Target, a bacterial xylose isomerase domain-containing protein: MLENLNEAVDHPKTPFAKAEDTLALVSSVNRPALKLNLDLYHAQIGEGNLIELCRRALPYIGEIQVADVPGRMEPGTGEINYKAIARALKDMGYRGTIGMEAWASGDDETALARFSDAFTV

Starting nanobody, with each chain numbered sequentially rather than by an antibody scheme: EVQLVESGGGLVQPGGSLRLSCAASGRTISTYDLAWYRQAPGKGRELVAGITKSGRTNYADSVKGRFTISRDNAKNTLYLQMNSLRPEDTAVYYCAALRQFYITLNGPPDGALSYWGQGTLVTVSS

The predicted pose of the binder on its target:
């Protein structure tokens, strides 16, 4: 899993690496053991167009990670339409793991419920 | 099974400084994203600052430039340096070690709740 690679590819002049750059690396290597940890929080800050990114990255995704923007809190606290993303992922046939690595805006139970609801489509 | 204990709270005058510590036991904190939250009387708990496993930080707008979060994985400790304190910073401050939740589409979530400390009171008053 390339979770650490996403952080290692971070540019010295910016706080976030573009997912497009990580996708290019993973696709050019194209090894079964080398998959993309696609972080939609960082992708939103760096480039946006998240559904198209998911579609292009689909063959290489090992895991999707989510948090909302701004604030890196649970889905529903910010600007990302995670319901729409979830519907698109369903239509693409994504069967993999979606991880939430986010600060709870308040209590954990509420944050978990919002996460579950966002990915129930 | 991470236990978190905050310390360093107290009474301080406006403009003063305090350094909060959060000592962890049971497991190393190196694999956790960590955060400080605060709760003022009669209000909900709010995120103050977060720091990822890799050291990236995030701050609430109300504390930016005044507070600094840091972690020392070797000492298994999280810190919050609070400078230029204001009366509105009065609250119980909690540290948290965040756990990751996982789901598949339309499936049940998997994971466990975050670990929380018991809190330390910070009072900013003349």
């Amino acid at each position: 899993m390339l979770e650490n690679l996403n952080e290692a590819v971070d540019h010295p002049k910016t706080p976030f690496a573009k997912a497009e750059d990580t996708l290019a690396l993973v696709s050019s290597v194209n090894r079964p053991a080398l998959k993309l940890n696609l972080d939609l929080y960082h992708a939103q800050i760096g480039e946006g167009n998240l559904i198209e990114l998911c579609r292009r990255a689909l063959p290489y995704i090992g895991e999707i990670q989510v948090a909302d923007v701004p604030g890196r809190m649970e889905p529903g606290t910010g600007e990302i339409n995670y319901k729409a993303i979830a519907r698109a992922l369903k239509d693409m046939g994504y069967r993999g793991t979606i991880g939430m690595e986010a600060w709870a805006s308040g209590d954990d139970e509420t944050a978990l419920a919002r996460f579950s609801d966002a990915f129930t489509v | 099974e991470v236990q978190l204990v905050e310390s360093g709270g107290g009474l301080v005058q406006p403009g003063g400084s305090l350094r909060l510590s959060c000592a962890a036991s049971g497991r190393t904190i190196s694999t956790y994203d960590l955060a400080w939250y605060r709760q003022a009387p009669g209000k909900g708990r709010e995120l103050v600052a977060g720091i990822t496993k890799s050291g990236r930080t995030n701050y609430a707008d109300s504390v930016k430039g005044r507070f600094t979060i840091s972690r020392d994985n070797a000492k298994n400790t999280l810190y919050l340096q609070m400078n230029s304190l204001r009366p509105e910073d009065t609250a119980v401050y909690y540290c948290a070690a965040l756990r990751q939740f996982y789901i598949t589409l339309n499936g049940p979530p998997d994971g466990a709740l975050s670990y929380w400390g018991q809190g330390t009171l910070v009072t900013v008053s003349s």

The site spans a target loop bearing Glu101 and Trp103, the strand from Ile98 to Met100, and a helix face running from Asp108 to Phe119. In the binder's CDR3, Phe101 and Ile103 pair their backbones with the strand and rest their side chains against the helix. Binder Leu98 and several CDR1 and framework residues gather around target Trp103.

Every structure and binding outcome here is computed rather than measured. Each design is built on and compared with the best so far, called the reference.

## Design 1

D33Q/N106F is disfavored by the calculation. In the starting binder, Asp33 lies near the like charge of target Glu101, while Asn106 hydrogen-bonds to the backbone of target Phe119 and Val121. Glutamine should ease the repulsion, but the variant has no reliable pose, so the cost cannot be traced to either swap.

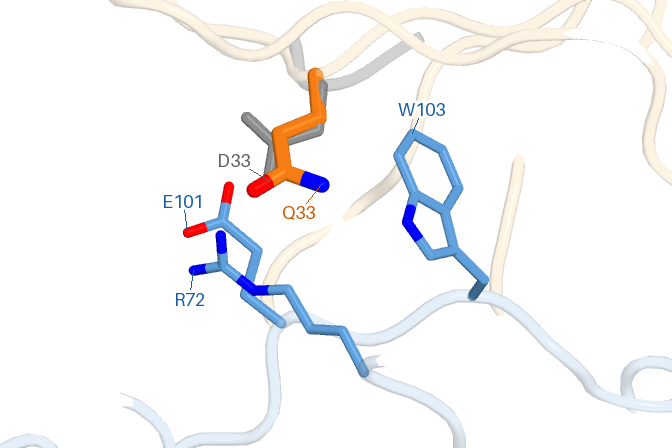
D33Q beside target Arg72, Glu101 and Trp103, with the old side chain gray, the new one orange and target residues blue. In every panel, a dashed line is a polar contact in that particular model; the description keeps to bonds found in a majority of the models.

## Design 2

D33T/D110N/A112R is predicted to boost binding and becomes the reference. Binder Thr33 stays against target Trp103 and hydrogen-bonds to Glu101, replacing an encounter between two acids. Binder positions 110 and 112 have no stable contact before or after. The small neutral hydroxyl is a plausible source of the gain, though it is not tested alone and nearby packing also rearranges.

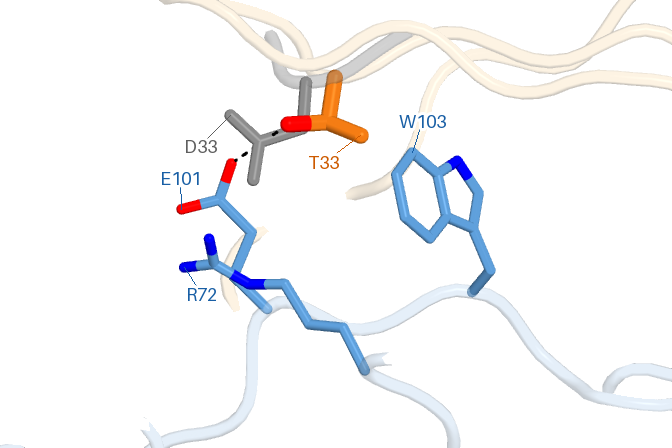
D33T with target Arg72, Glu101 and Trp103.

## Design 3

The calculation strongly disfavors T52S/I103Y. In the reference, binder Thr52 touches target Trp103, and binder Ile103 pairs with the backbone of target Ile98 while nestling against Phe115 and Phe119. A longer, polar-tipped tyrosine may fit this hydrophobic spot poorly, but there is no dependable pose to confirm it.

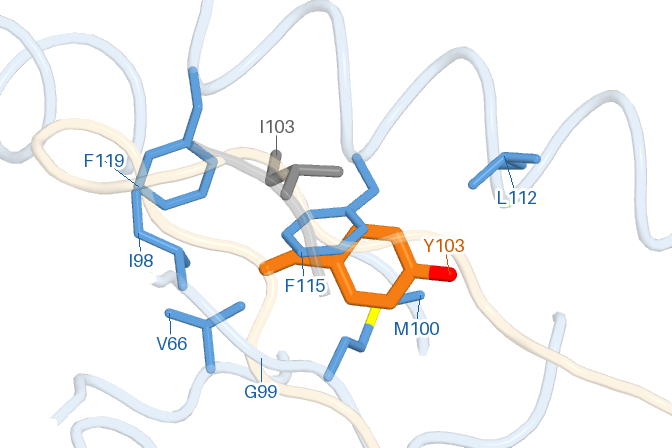
I103Y laid onto the earlier pose, with target Val66, Ile98, Gly99, Met100, Leu112, Phe115 and Phe119.

## Design 4

F101T/Y102H/L113R is predicted to diminish binding sharply. Binder Phe101 had covered target Leu112 and Phe115, binder Tyr102 lay over target Glu63 and Gly99, and binder Leu113 met target Met100, Ala104 and Asp108. The new complex is uncertain. Losing so much nonpolar surface probably outweighs any attraction between the arginine and target Asp108.

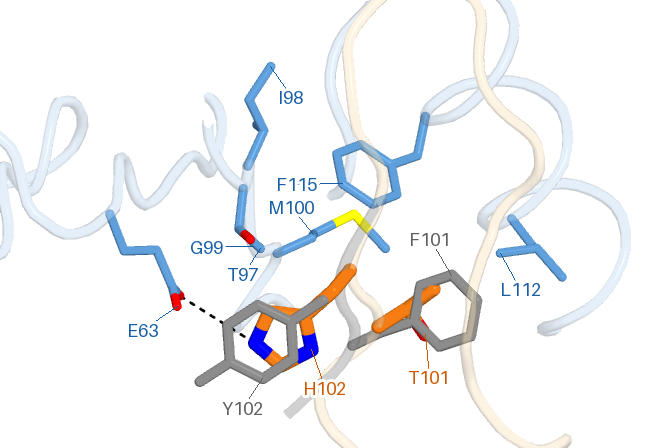
F101T and Y102H near target Glu63, Thr97 to Met100, Leu112 and Phe115.

## Design 5

L98H/Q100F/P109L is heavily disfavored. The swaps put a polar ring where binder Leu98 meets target Ala102 and Trp103, remove the amide that bonds to target Gln65, and replace a rigid proline beside target Ser116. Any of these could hurt, and the variant cannot be placed well enough to separate them.

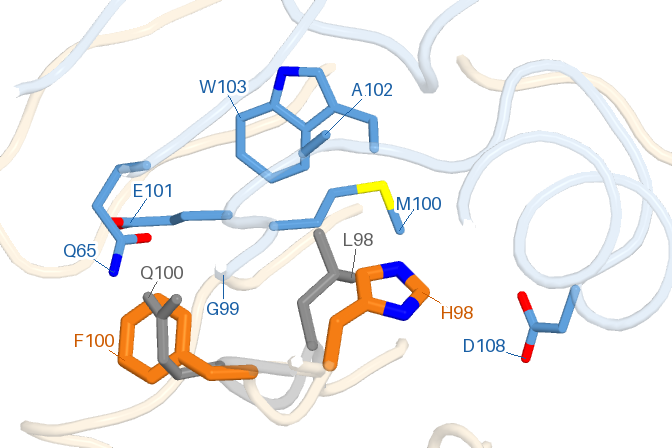
Q100F and L98H with target Gln65, Gly99 to Trp103, and Asp108.

## Design 6

With Q100M/S114A, predicted binding diminishes greatly. The new methionine lies along target Gln65 and Gly99 to Glu101, but cannot keep glutamine's hydrogen bond to Gln65. Binder Ala114 only grazes target Asp108, which serine had held through both backbone and side chain. The added packing apparently fails to repay the lost polar bonds, and some contacts with target Trp103 and Asp10 also disappear.

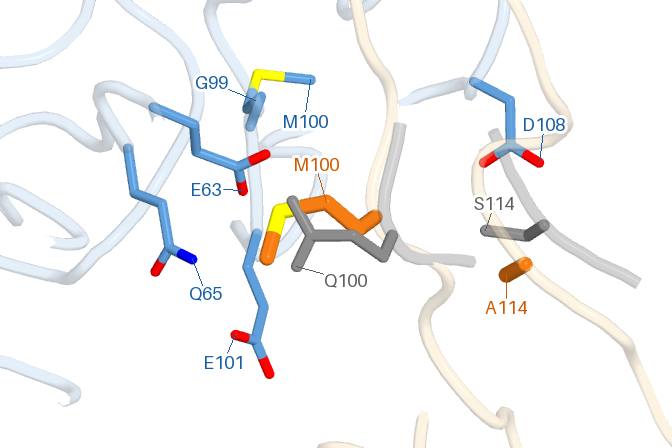
Q100M and S114A with target Glu63, Gln65, Gly99 to Glu101, and Asp108.

## Design 7

Y102F/I103A/N106G is disfavored by a wide margin, with no trustworthy pose. Alanine is probably too short to replace binder Ile103 against target Phe115 and Phe119. The other swaps remove a hydroxyl from the ring beside target Glu63 and add flexibility where binder Asn106 bonds to the end of the target chain.

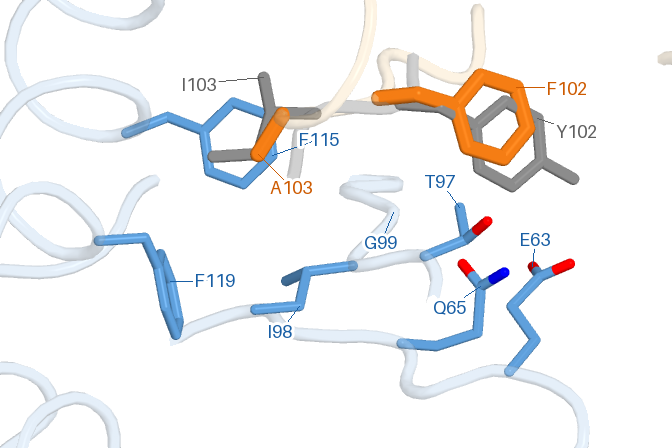
I103A and Y102F among target Glu63, Gln65, Thr97 to Gly99, Phe115 and Phe119.

## Design 8

The calculation weighs heavily against I51A/R56K/L113H. In the reference, binder Ile51 hardly reaches target Trp103, while binder Arg56 leans on target Val9 and Asp10. As in design 4, a more polar residue replaces binder Leu113 beside target Met100. That shared change is suspect, although the new contacts remain unresolved.

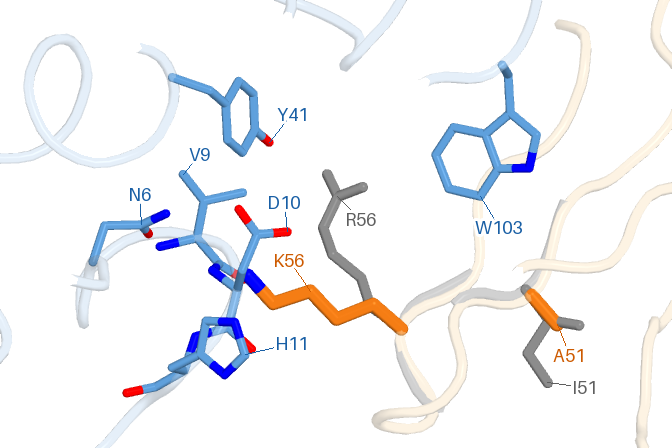
R56K and I51A laid onto the earlier pose, with target Asn6, Val9, Asp10, His11, Tyr41 and Trp103.

## Design 9

L34Q/L105D is favored by the calculation, and both swaps carry forward. Binder Leu34 had a backbone hydrogen bond to target Trp103, and binder Leu105 touched a largely hydrophobic patch including target Leu89, Ile98 and Phe119. Neither replacement keeps a steady contact, so the local changes do not explain the gain.

The pose shifts, however. Binder Tyr37 and Ala96 now press against target Trp103 as binder Thr33 and Leu47 leave it. Binder Gln100 gains a hydrogen bond to the backbone of target Met100, while Tyr37 loses its bond to target Ala104. The benefit may lie in this overall reseating.

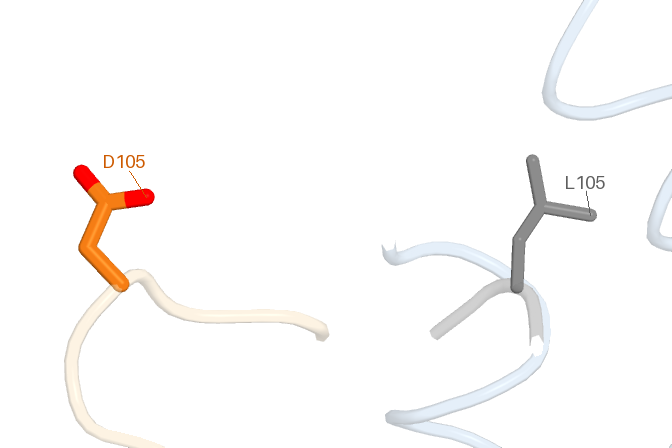
L105D with the old binder laid onto the new pose and no target residue close enough to draw.

## Design 10

A96F/L113Y/S114F is predicted to diminish binding severely. Binder Ala96 and Ser114 both touch target Trp103 in the new reference, and binder Leu113 is wedged between that loop and the helix. Three aromatic rings probably overfill this space, though no credible pose emerges to show it.

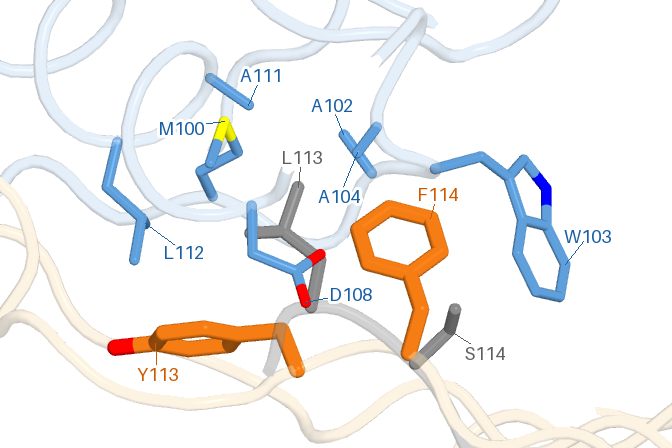
L113Y and S114F laid onto the earlier pose, with target Met100, Ala102 to Ala104, Asp108, Ala111 and Leu112.

## Design 11

L98V/L113Y is strongly disfavored, and the binder adopts a different pose. Binder Leu98 had reached target Arg72, Glu101, Ala102 and Trp103, whereas the shorter valine reaches only Trp103. Binder Tyr113 holds none of leucine's contacts, including its backbone bond to target Asp108. Both positions seem to need leucine's shape as well as its hydrophobicity.

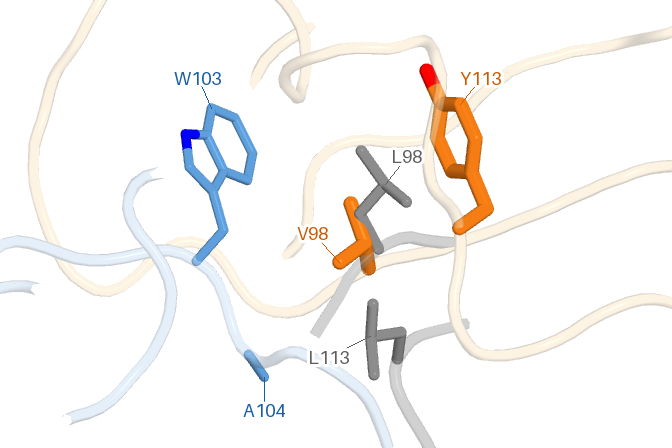
L113Y and L98V with target Trp103 and Ala104, the old binder laid onto the new pose.

## Design 12

For Y102F/I103A/R112D, the prediction is greatly diminished binding, with no settled placement. The first two swaps repeat those of design 7, again trimming the side chain that meets target Phe115 and Phe119. Binder Arg112 now lies against target Asp108 in the reference, so an aspartate there may add repulsion.

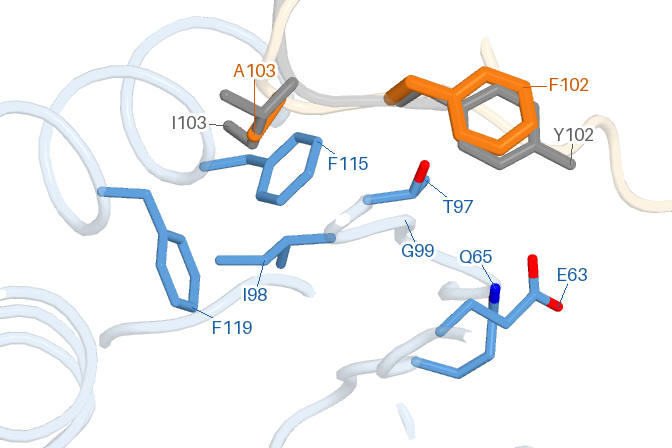
I103A and Y102F with target Glu63, Gln65, Thr97 to Gly99, Phe115 and Phe119.

## Design 13

The calculation strongly disfavors T33N/P108L. Binder Asn33 still hydrogen-bonds to target Glu101, but the salt bridge from binder Lys53 to that acid is lost. Binder Leu108 touches target Ala113 without proline's contact with Ser116. Either disturbed pairing around Glu101 or a looser CDR3 could account for the drop.

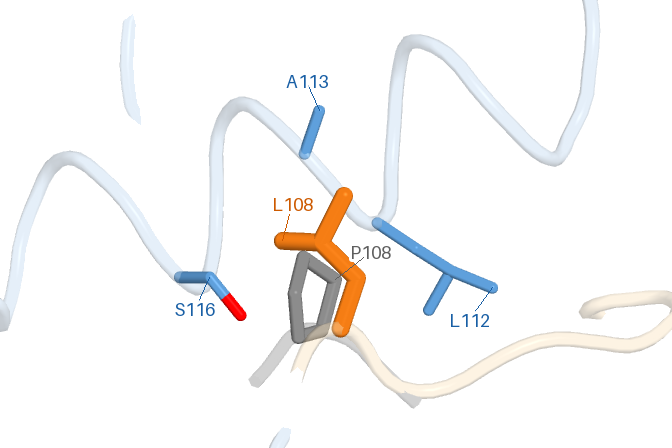
P108L against target Leu112, Ala113 and Ser116.

## Design 14

K53S/R56L/P109Y is expected to diminish binding greatly. Binder Ser53 gives up lysine's salt bridge to target Glu101, and binder Tyr109 merely brushes target Leu112, where proline had packed. Binder Leu56 makes firmer contact with target His11 than arginine did, apparently too little to compensate.

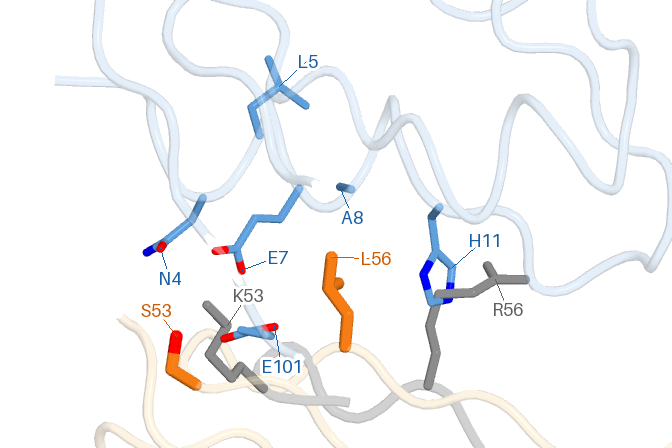
R56L and K53S with target Asn4, Leu5, Glu7, Ala8, His11 and Glu101.

## Design 15

A96I/P108V/P109L is disfavored. Binder Ile96 stays on target Trp103, and binder Leu109 keeps target Leu112 while adding Phe115. Binder Val108, however, loses proline's hold on target Ala113 and Ser116. That loss, or the flexibility that comes with removing two prolines, may outweigh the extra packing.

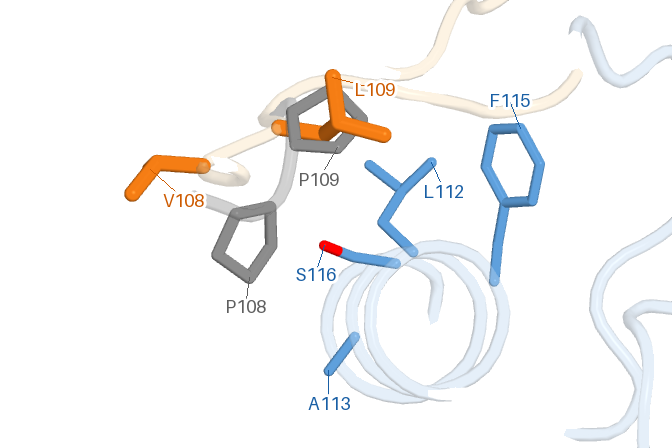
P109L and P108V along target Leu112, Ala113, Phe115 and Ser116.

## Design 16

Predicted binding diminishes steeply with N58R/P108T. Binder position 58 goes from no stable contact to a glancing one with target His42. Binder Thr108 keeps target Ala113 but trades Ser116 for Leu112, and binder Gln100 loses its bond to the target backbone. These modest changes do not readily explain so large a drop; proline's stiffness may again matter.

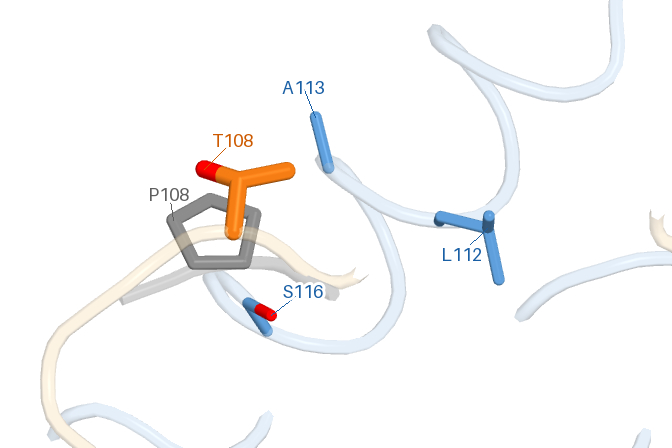
P108T beside target Leu112, Ala113 and Ser116.

## Design 17

L98G/N110E is heavily disfavored and gives no reliable complex. Glycine removes the whole side chain lying against target Arg72 and Glu101 to Trp103, whereas binder Asn110 only skimmed target Leu112. A gap at binder position 98 is the likelier cause, though the added charge may contribute.

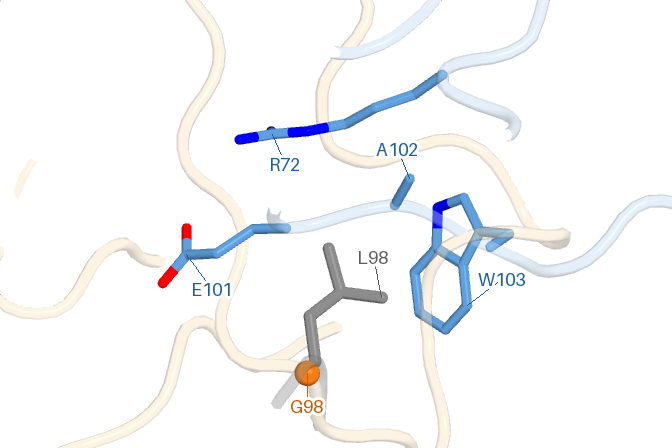
L98G laid onto the earlier pose, with target Arg72, Glu101, Ala102 and Trp103.

## Design 18

Q34L/Y102W/S114G is predicted to boost binding and becomes the reference. Binder Trp102 covers target Thr97 and Gly99, as tyrosine did, and its broader ring may suit the flat surface over a glycine. The restored binder Leu34 makes no steady contact, and binder Gly114 eases away from target Trp103. The bond from binder Gln100 to the target Met100 backbone disappears, so it seems dispensable. The contacts do not single out any swap as the cause.

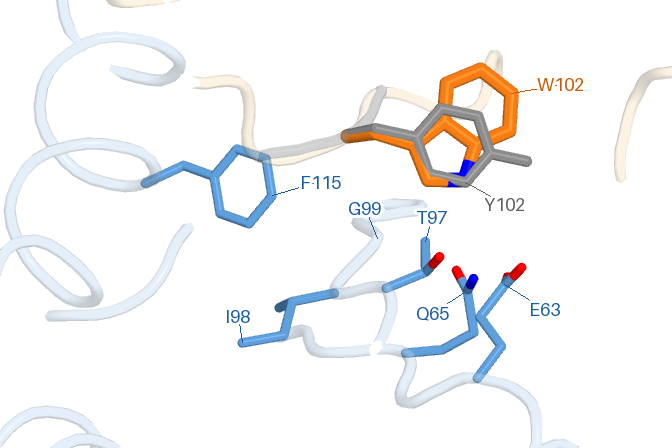
Y102W with target Glu63, Gln65, Thr97 to Gly99, and Phe115.

## The best design and what the target wants

Design 18 is the best overall: EVQLVESGGGLVQPGGSLRLSCAASGRTISTYTLAWYRQAPGKGRELVAGITKSGRTNYADSVKGRFTISRDNAKNTLYLQMNSLRPEDTAVYYCAALRQFWITDNGPPNGRLGYWGQGTLVTVSS

It differs from the start by D33T/Y102W/L105D/D110N/A112R/S114G. The calculation favors it strongly over the starting nanobody and models its interface with confidence.

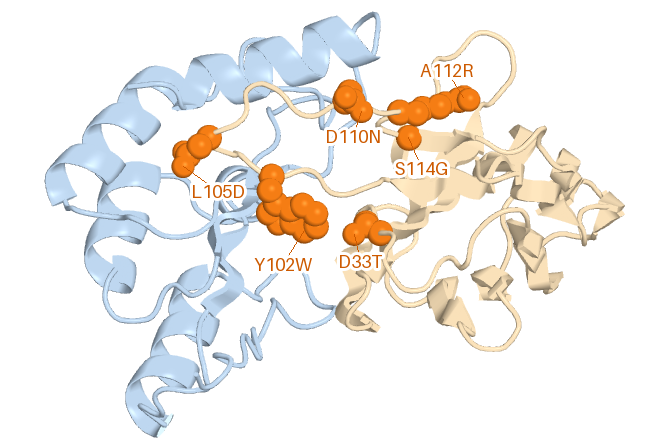
The whole final complex, target pale blue and binder pale orange, with side chains that differ from the start as orange spheres.

The predictions favor a CDR3 that pairs with the target strand and fits closely on either side. Binder Phe101 and Ile103 form backbone bonds to target Met100 and Ile98, turning an aromatic and a branched aliphatic side chain toward the helix. Between them, a broad aromatic at binder 102 covers target Gly99. Leucines at binder 98 and 113 join Tyr37, Ala96 and Trp116 around target Trp103, and prolines at binder 108 and 109 rest on the helix.

Around this core, they favor polar partners for the target's acids: binder Thr33 for target Glu101, binder Gln100 for target Glu63 and nearby Gln65, and binder arginines 56 and 112 for target Asp10 and Asp108. Binder 105 need not be hydrophobic.

They argue against shrinking or enlarging binder Ile103, replacing either core leucine or either proline, making binder 100 nonpolar, and placing an acid beside target Glu101 or Asp108. Because every design combines swaps, these preferences are inferences, best supported where several different designs agree, as at binder 98, 103, 108 and 113.